The target is a STAS domain-containing protein from Roseobacter: MSEPIVLDTKLDLAAASGLTTTLRDCKDKEIVLDLTEVKHFGALCMQVVISAAATAQSENRKISITNVSDRVLDQMRVMGMTPESMTRGRP

The starting design is a 94-residue minibinder: SIEYYKKQLKKRVKEFKKAYKKGDLEAASNIIDQMAPFNEDYKKALKKEGKSEEEIKRAEAMREKLLQLAVHVFLGNEEKVKELVKEFEELLNQ

Predicted complex (target, then binder):
């Protein structure tokens, strides 16, 4: 059983390197991202998650997102994204 | 209105260029995130006023430029950043 990864409150440029490393180092078959604390999900960090999902897919692993606020759903929508599309593992 | 959102986007592009030139990458990245909702509202305004499919597709292309811009600001690819900003401005001014 993997434990959810609780993401930081601000997923901005400063958070991108840490998020990349965290997702790269997680070897679990299923990675669950817990967005309970997220208030800002920036475009760069969305791309980090999309890239990590593509890598996971290629390794028969999956990423999923849980506990997304309406605020963050709106942030995803203005970028043309949903929690599902960001974690699908392909375009 | 369409003109209001175009003006807000043009203003933000100027602010982006200034922040990027100063090396304030966090500010530059934040400005990209600020532009996203204005770009979406611009697209919605175009649809509401019955503008052409071509104009709506240009607004969607602008969103894709914002996504690419965020990545290249982070990667430090200055040449690509300048190219994307120019392409975004060209789409905006059509």
């Amino acid at each position: 059983m993997s434990e959810p990864i609780v993401l930081d409150t601000k997923l901005d440029l400063a958070a991108a390197s840490g998020l990349t490393t965290t997702l790269r180092d997680c070897k679990d078959k299923e990675i669950v991202l817990d967005l309970t604390e997220v208030k800002h999900f920036g475009a760069l960090c969305m791309q980090v998650v999309i890239s990590a999902a593509a890598t996971a897919q290629s390794e028969n692993r999956k990423i999923s997102i849980t506990n997304v606020s309406d605020r963050v759903l709106d942030q995803m929508r203005v970028m043309g994204m949903t929690p599902e599309s960001m974690t699908r593992g392909r375009p | 209105s369409i003109e209001y959102y175009k003006k807000q986007l043009k203003k933000r592009v100027k602010e982006f260029k200034k922040a990027y030139k100063k090396g304030d990458l966090e500010a530059a990245s934040n400005i990209i995130d600020q532009m996203a909702p204005f770009n979406e509202d611009y697209k919605k305004a175009l649809k509401k006023e019955g503008k052409s499919e071509e104009e709506i597709k240009r607004a969607e292309a602008m969103r894709e430029k914002l996504l690419q811009l965020a990545v290249h600001v982070f990667l430090g690819n200055e040449e690509k950043v300048k190219e994307l900003v120019k392409e975004f401005e060209e789409l905006l001014n059509q």

The site combines target helix residues, including L13, A16, A43, L44, Q47, V78 and M79, with loop residues such as H40, G42, G80 and M81. The binder meets it with helices 2 and 3. On helix 2, D33 hydrogen-bonds to target H40 and the backbone of target A43, while helix 3 supplies mostly nonpolar packing.

All structures and binding effects here are computed, and none is measured. Each variant is made from, and compared with, the best design so far, called the incumbent. Substitutions always refer to the binder.

## Variant 1

Q: What does M35I do on helix 2?

A: Predicted affinity is essentially unchanged. Neither methionine nor isoleucine makes steady contact with the target here, so the starting design remains the incumbent.

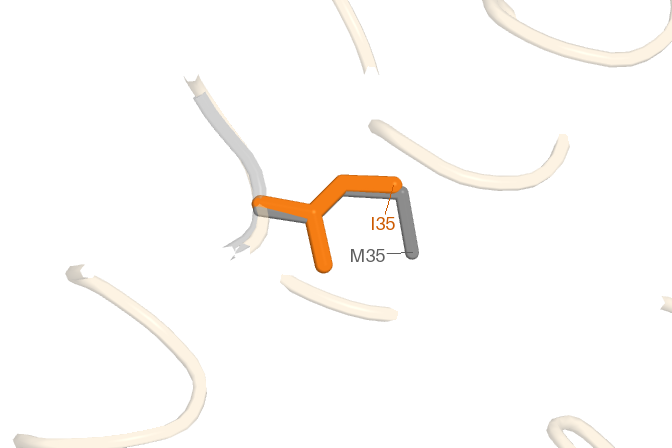
M35I, with no target residue near enough to draw; close-ups show the old side chain in gray, the new in orange and target residues in blue. Each close-up shows one of several predicted models, with close polar atoms joined by dashes; the description keeps to bonds found in a majority of the models.

## Variant 2

Q: How do S29L on helix 2 and A70K on helix 3 fare together?

A: The variant ranks far worse and has no reliably modelled binding position. In the incumbent, S29 rests against target L13, and A70 against target A43 and L44. Longer side chains may not fit, and lysine brings charge to a nonpolar patch, but the two effects cannot be separated. Both are dropped.

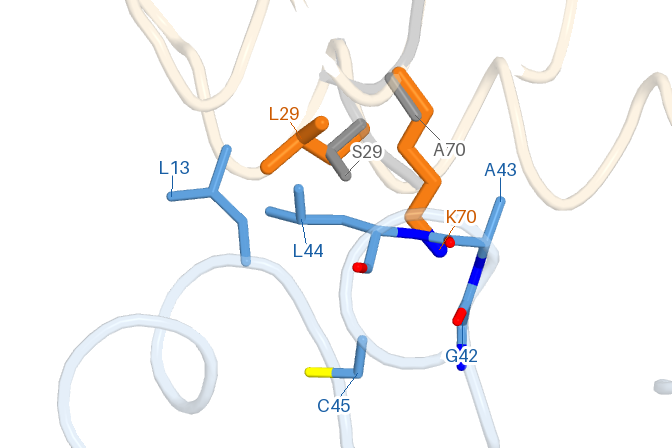
S29L and A70K, laid onto the earlier design's pose, with target L13 and G42 through C45.

## Variant 3

Q: What follows from E26Q and K48E, both on helix 2?

A: The pair is expected to enhance affinity. E26 only grazes target L13 and A14, whereas Q26 hydrogen-bonds to target D12 and the backbone of A14. A neutral amide that can donate hydrogen bonds plausibly suits D12 better than another acid. Position 48 has no steady target contact before or after, though its contribution cannot be excluded. Both substitutions enter the incumbent.

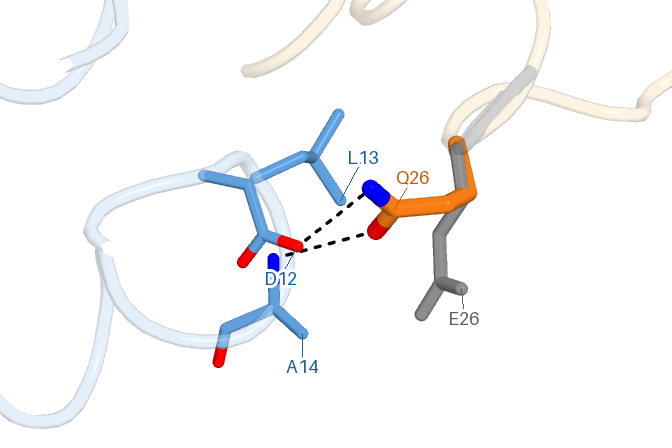
E26Q beside target D12, L13 and A14.

## Variant 4

Q: What happens with A36Y on helix 2 and F74M on helix 3?

A: Predicted affinity falls sharply, and the complex cannot be modelled with confidence. In the incumbent, A36 touches target M79, and F74 lies against target L13, A16, S17 and L44. Tyrosine may crowd M79, or flexible methionine may be a poor replacement for a flat ring. Neither is kept.

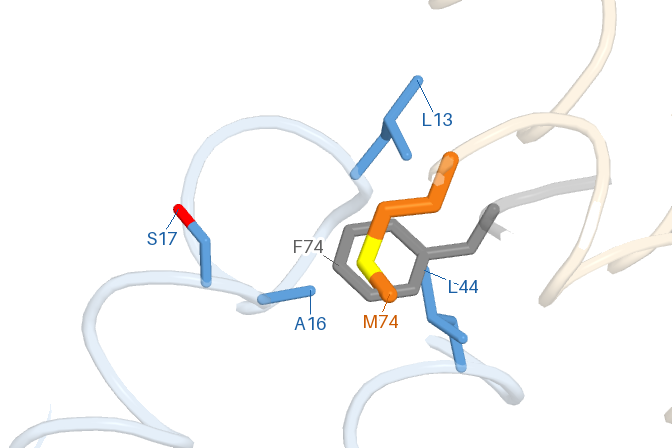
F74M with target L13, A16, S17 and L44.

## Variant 5

Q: What is the effect of E40D on helix 2?

A: The predicted effect is strongly negative. Both acids contact target V78, so the contacts do not explain the drop. Aspartate may offer less nonpolar surface to the valine, and it generally favors helices less than glutamate does. E40 stays.

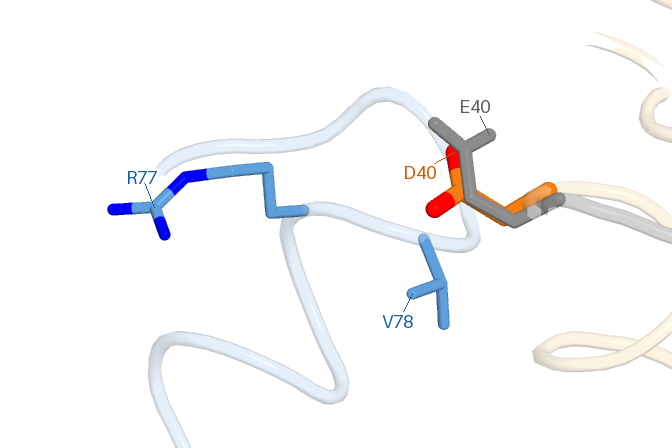
E40D near target R77 and V78.

## Variant 6

Q: How does Q26K on helix 2 fare with V71Q on helix 3?

A: This combination is expected to reduce affinity greatly. K26 forms a salt bridge with target D12 in place of glutamine's hydrogen bonds to D12 and A14. V71 packs against target Q47, but Q71 merely brushes it and L44. Elsewhere, binder L67 gains a backbone hydrogen bond with target Q47 and loses target M81, while binder F74 loses target S17.

The new salt bridge evidently does not offset the other changes, although neither substitution can be blamed alone. The incumbent stands.

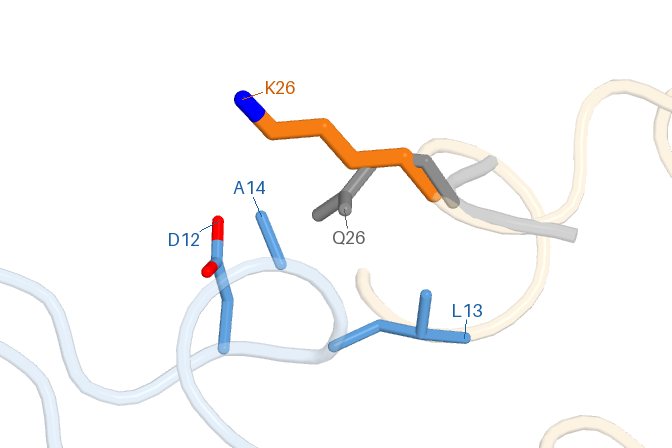
Q26K beside target D12, L13 and A14.

## Variant 7

Q: What does S29E do on helix 2?

A: It ranks much worse. Glutamate keeps serine's contact with target L13, reaches target L44 and hydrogen-bonds to its backbone, while binder L67 loses touch with target M81. Fitting a long, charged side chain between leucines may cost more than the hydrogen bond returns, and may shift the binder. S29 is retained.

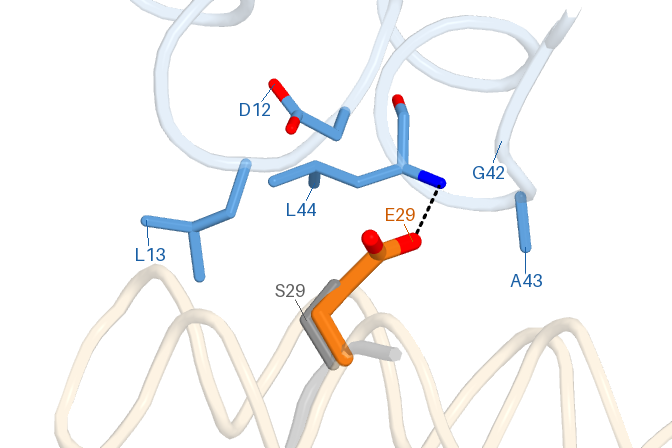
S29E among target D12, L13, G42, A43 and L44.

## Variant 8

Q: How does E40Y on helix 2 compare with the incumbent?

A: Predicted affinity rises. Glutamate packs only against target V78, whereas tyrosine packs against both V78 and R77 and hydrogen-bonds to R77. Its ring and hydroxyl seem well matched to a patch that is partly nonpolar and partly polar. Y40 joins Q26 and E48 in the incumbent.

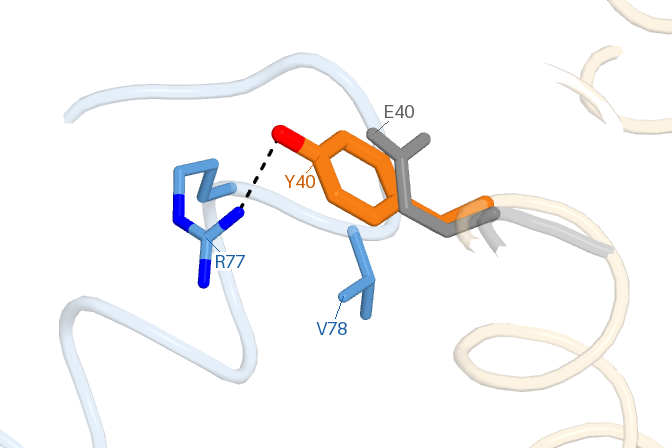
E40Y with target R77 and V78.

## Variant 9

Q: What comes of L67F on helix 3?

A: The ranking hardly moves. Phenylalanine keeps leucine's contacts with target M79 and M81 and adds A43, M46 and I50. There appears to be room for a ring, but the wider contact brings no predicted gain, so L67 stays.

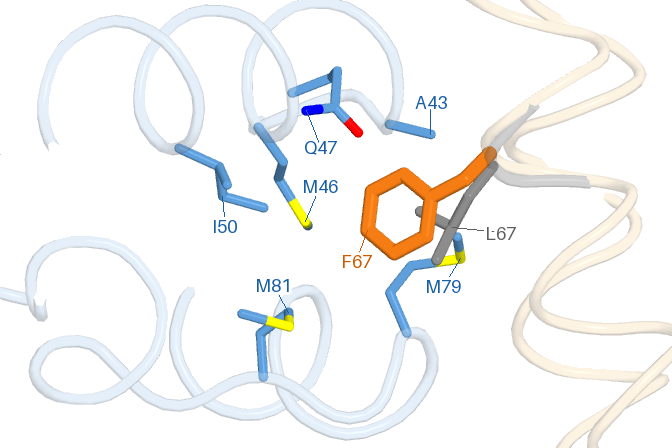
L67F among target A43, M46, Q47, I50, M79 and M81.

## Variant 10

Q: What does K10R do on helix 1?

A: The predicted effect is neutral. The positive charge is conserved, and neither side chain steadily touches the target. The substitution is not carried forward.

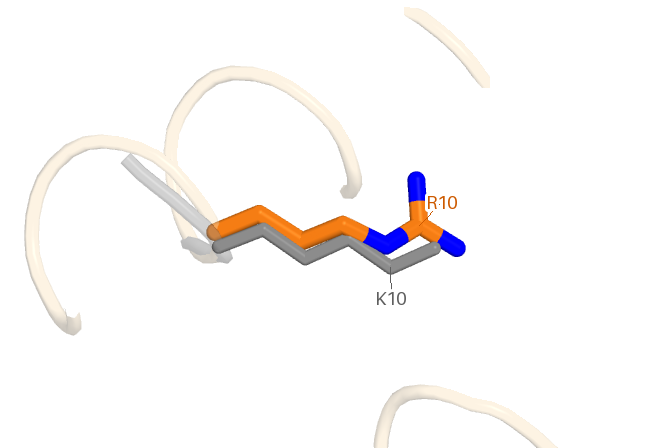
K10R, with no target residue close enough to draw.

## Variant 11

Q: How does A70W on helix 3 fare?

A: It ranks far below the incumbent, with no dependable model of the complex. Alanine's methyl group sits against target A43 and L44, probably leaving too little space for tryptophan. Crowding would also fit the result for the variant containing A70K. A70 remains.

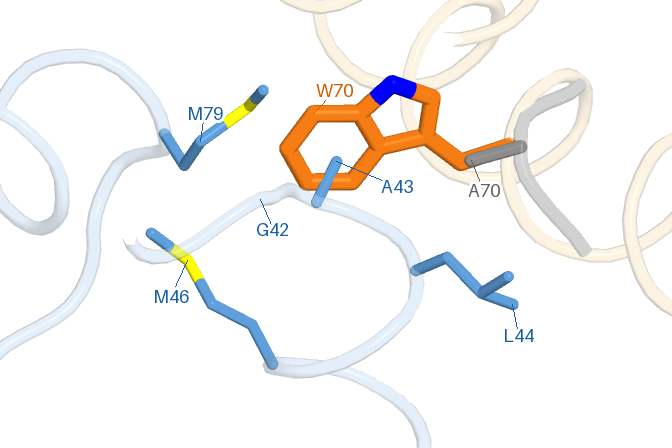
A70W, laid onto the earlier design's pose, with target G42, A43, L44, M46 and M79.

## Variant 12

Q: What does M35I on helix 2 do now that the incumbent carries Q26, Y40 and E48?

A: Again, predicted affinity holds about level. Position 35 still lacks steady target contact with either side chain, and methionine stays.

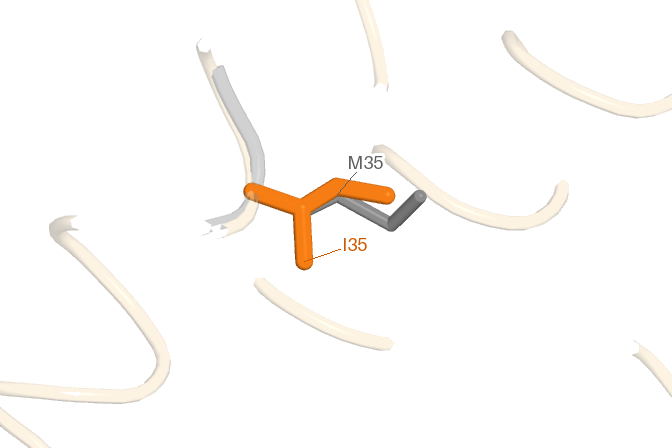
M35I, with no target residue within drawing range.

## Variant 13

Q: What is the effect of R63F on helix 3?

A: A large reduction in affinity is predicted. Arginine lies along target M79 and G80, while phenylalanine contacts V78 and M79 and leaves G80. Binder Q26 also loses its hydrogen bond to the backbone of target A14. The rigid ring may follow the target's surface less well than flexible arginine, shifting the binder. R63 is kept.

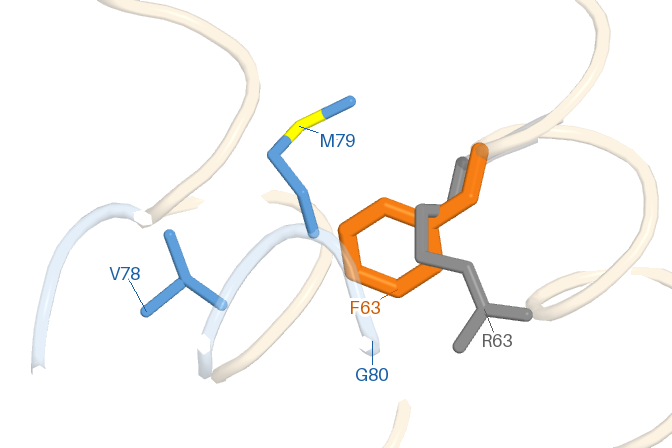
R63F near target V78, M79 and G80.

## Variant 14

Q: How does S29D on helix 2 compare?

A: It ranks about the same as the incumbent. Aspartate preserves the packing against target L13 and adds a hydrogen bond to that residue's backbone. Set beside S29E, this suggests that length matters more here than negative charge alone. Serine stays.

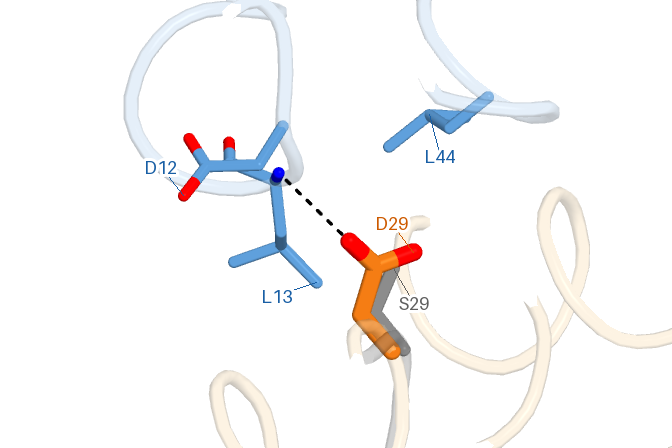
S29D with target D12, L13 and L44.

## Variant 15

Q: What happens when A36W on helix 2 accompanies R63I on helix 3?

A: The predicted effect is severely negative, and the binder cannot be placed with confidence. In the incumbent, both positions contact target M79, and R63 also touches target G80. Crowding at 36 would fit the variant containing A36Y, but replacing arginine also ranks far worse in R63F, so either substitution could be responsible. Both are discarded.

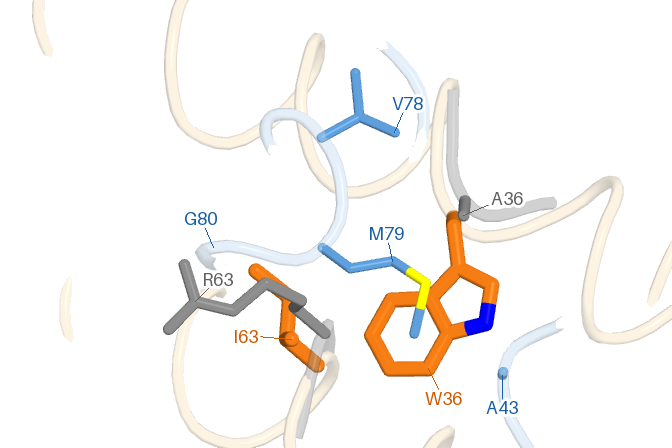
A36W and R63I with target A43, V78, M79 and G80.

## Variant 16

Q: How does L67F on helix 3 fare alongside E83Q on helix 4?

A: Predicted affinity shows no clear change. F67 again extends leucine's contacts with target M79 and M81 to A43, M46 and I50, while position 83 has no steady target contact in either form. The result matches L67F alone, and neither substitution is adopted.

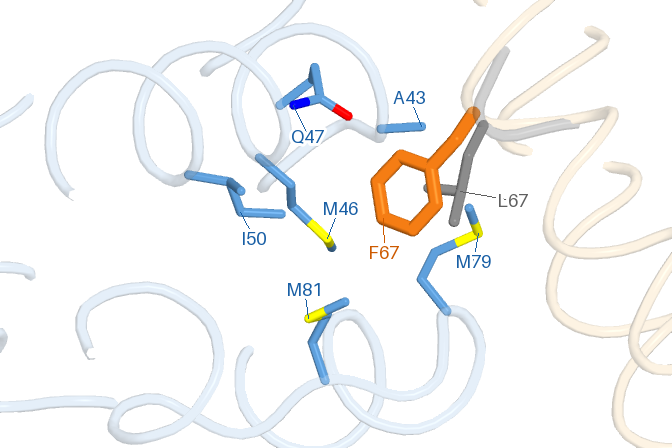
L67F beside target A43, M46, Q47, I50, M79 and M81.

## Variant 17

Q: What do V71T and F74W do together on helix 3?

A: The pair ranks roughly level with the incumbent. Threonine only skims target L44 and Q47, where valine packs against Q47. Tryptophan retains phenylalanine's contacts with target A16 and L44 and also reaches S17 and V48. The effects may cancel, or both may be small. The incumbent is unchanged.

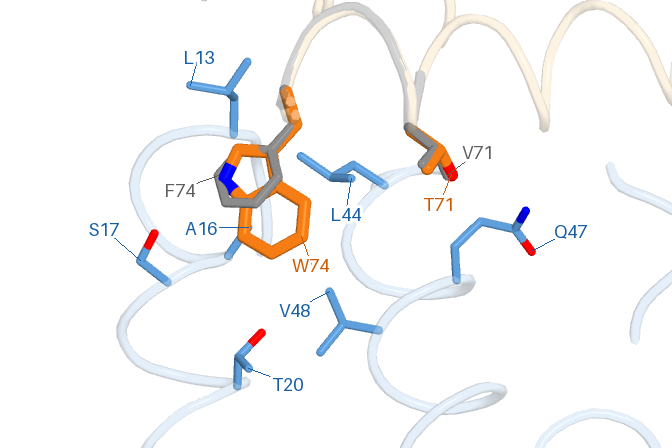
V71T and F74W among target L13, A16, S17, T20, L44, Q47 and V48.

## What the target wants

The best design is variant 8, which carries E26Q, E40Y and K48E. It ranks better than the start, and its interface is predicted with confidence.

Its sequence is: SIEYYKKQLKKRVKEFKKAYKKGDLQAASNIIDQMAPFNYDYKKALKEEGKSEEEIKRAEAMREKLLQLAVHVFLGNEEKVKELVKEFEELLNQ

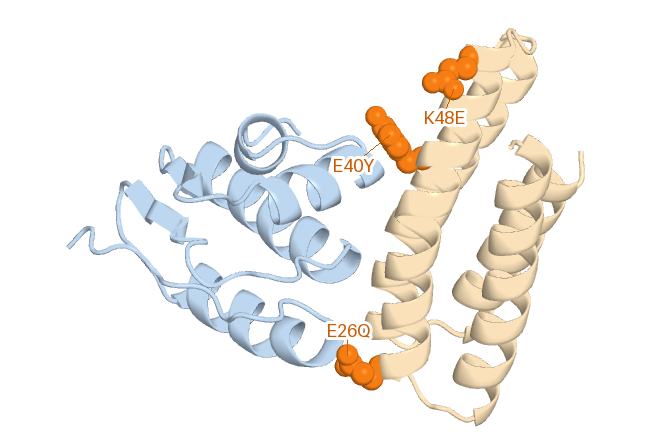
The final complex, with the target in pale blue, the binder in pale orange and side chains that differ from the start as orange spheres.

On binder helix 2, the predictions favor tyrosine at 40, combining packing against target R77 and V78 with a hydrogen bond to R77. They also favor glutamine at 26, hydrogen-bonding to target D12 and A14, though its gain comes together with K48E. Position 29 suits a short polar side chain, serine or aspartate, against target L13. D33, bonded to target H40 and A43, and P37, against target V78, belong to the interface but are untested.

On helix 3, the predictions favor arginine at 63 along target M79 and G80, leucine or phenylalanine at 67 against target M79 and M81, and small alanine at 70 against target A43 and L44. With less certainty, since these positions change only in pairs, they support alanine at 36, valine or threonine at 71, and an aromatic ring at 74.

The substitutions to avoid, by prediction, are S29E, E40D, R63F and A70W, along with the pairs that put a large ring at 36, lysine at 70, or K26 with Q71. The swaps at 10, 35 and 83, which lack steady target contact, offer no predicted gain, and extra contacts alone do not ensure a better ranking.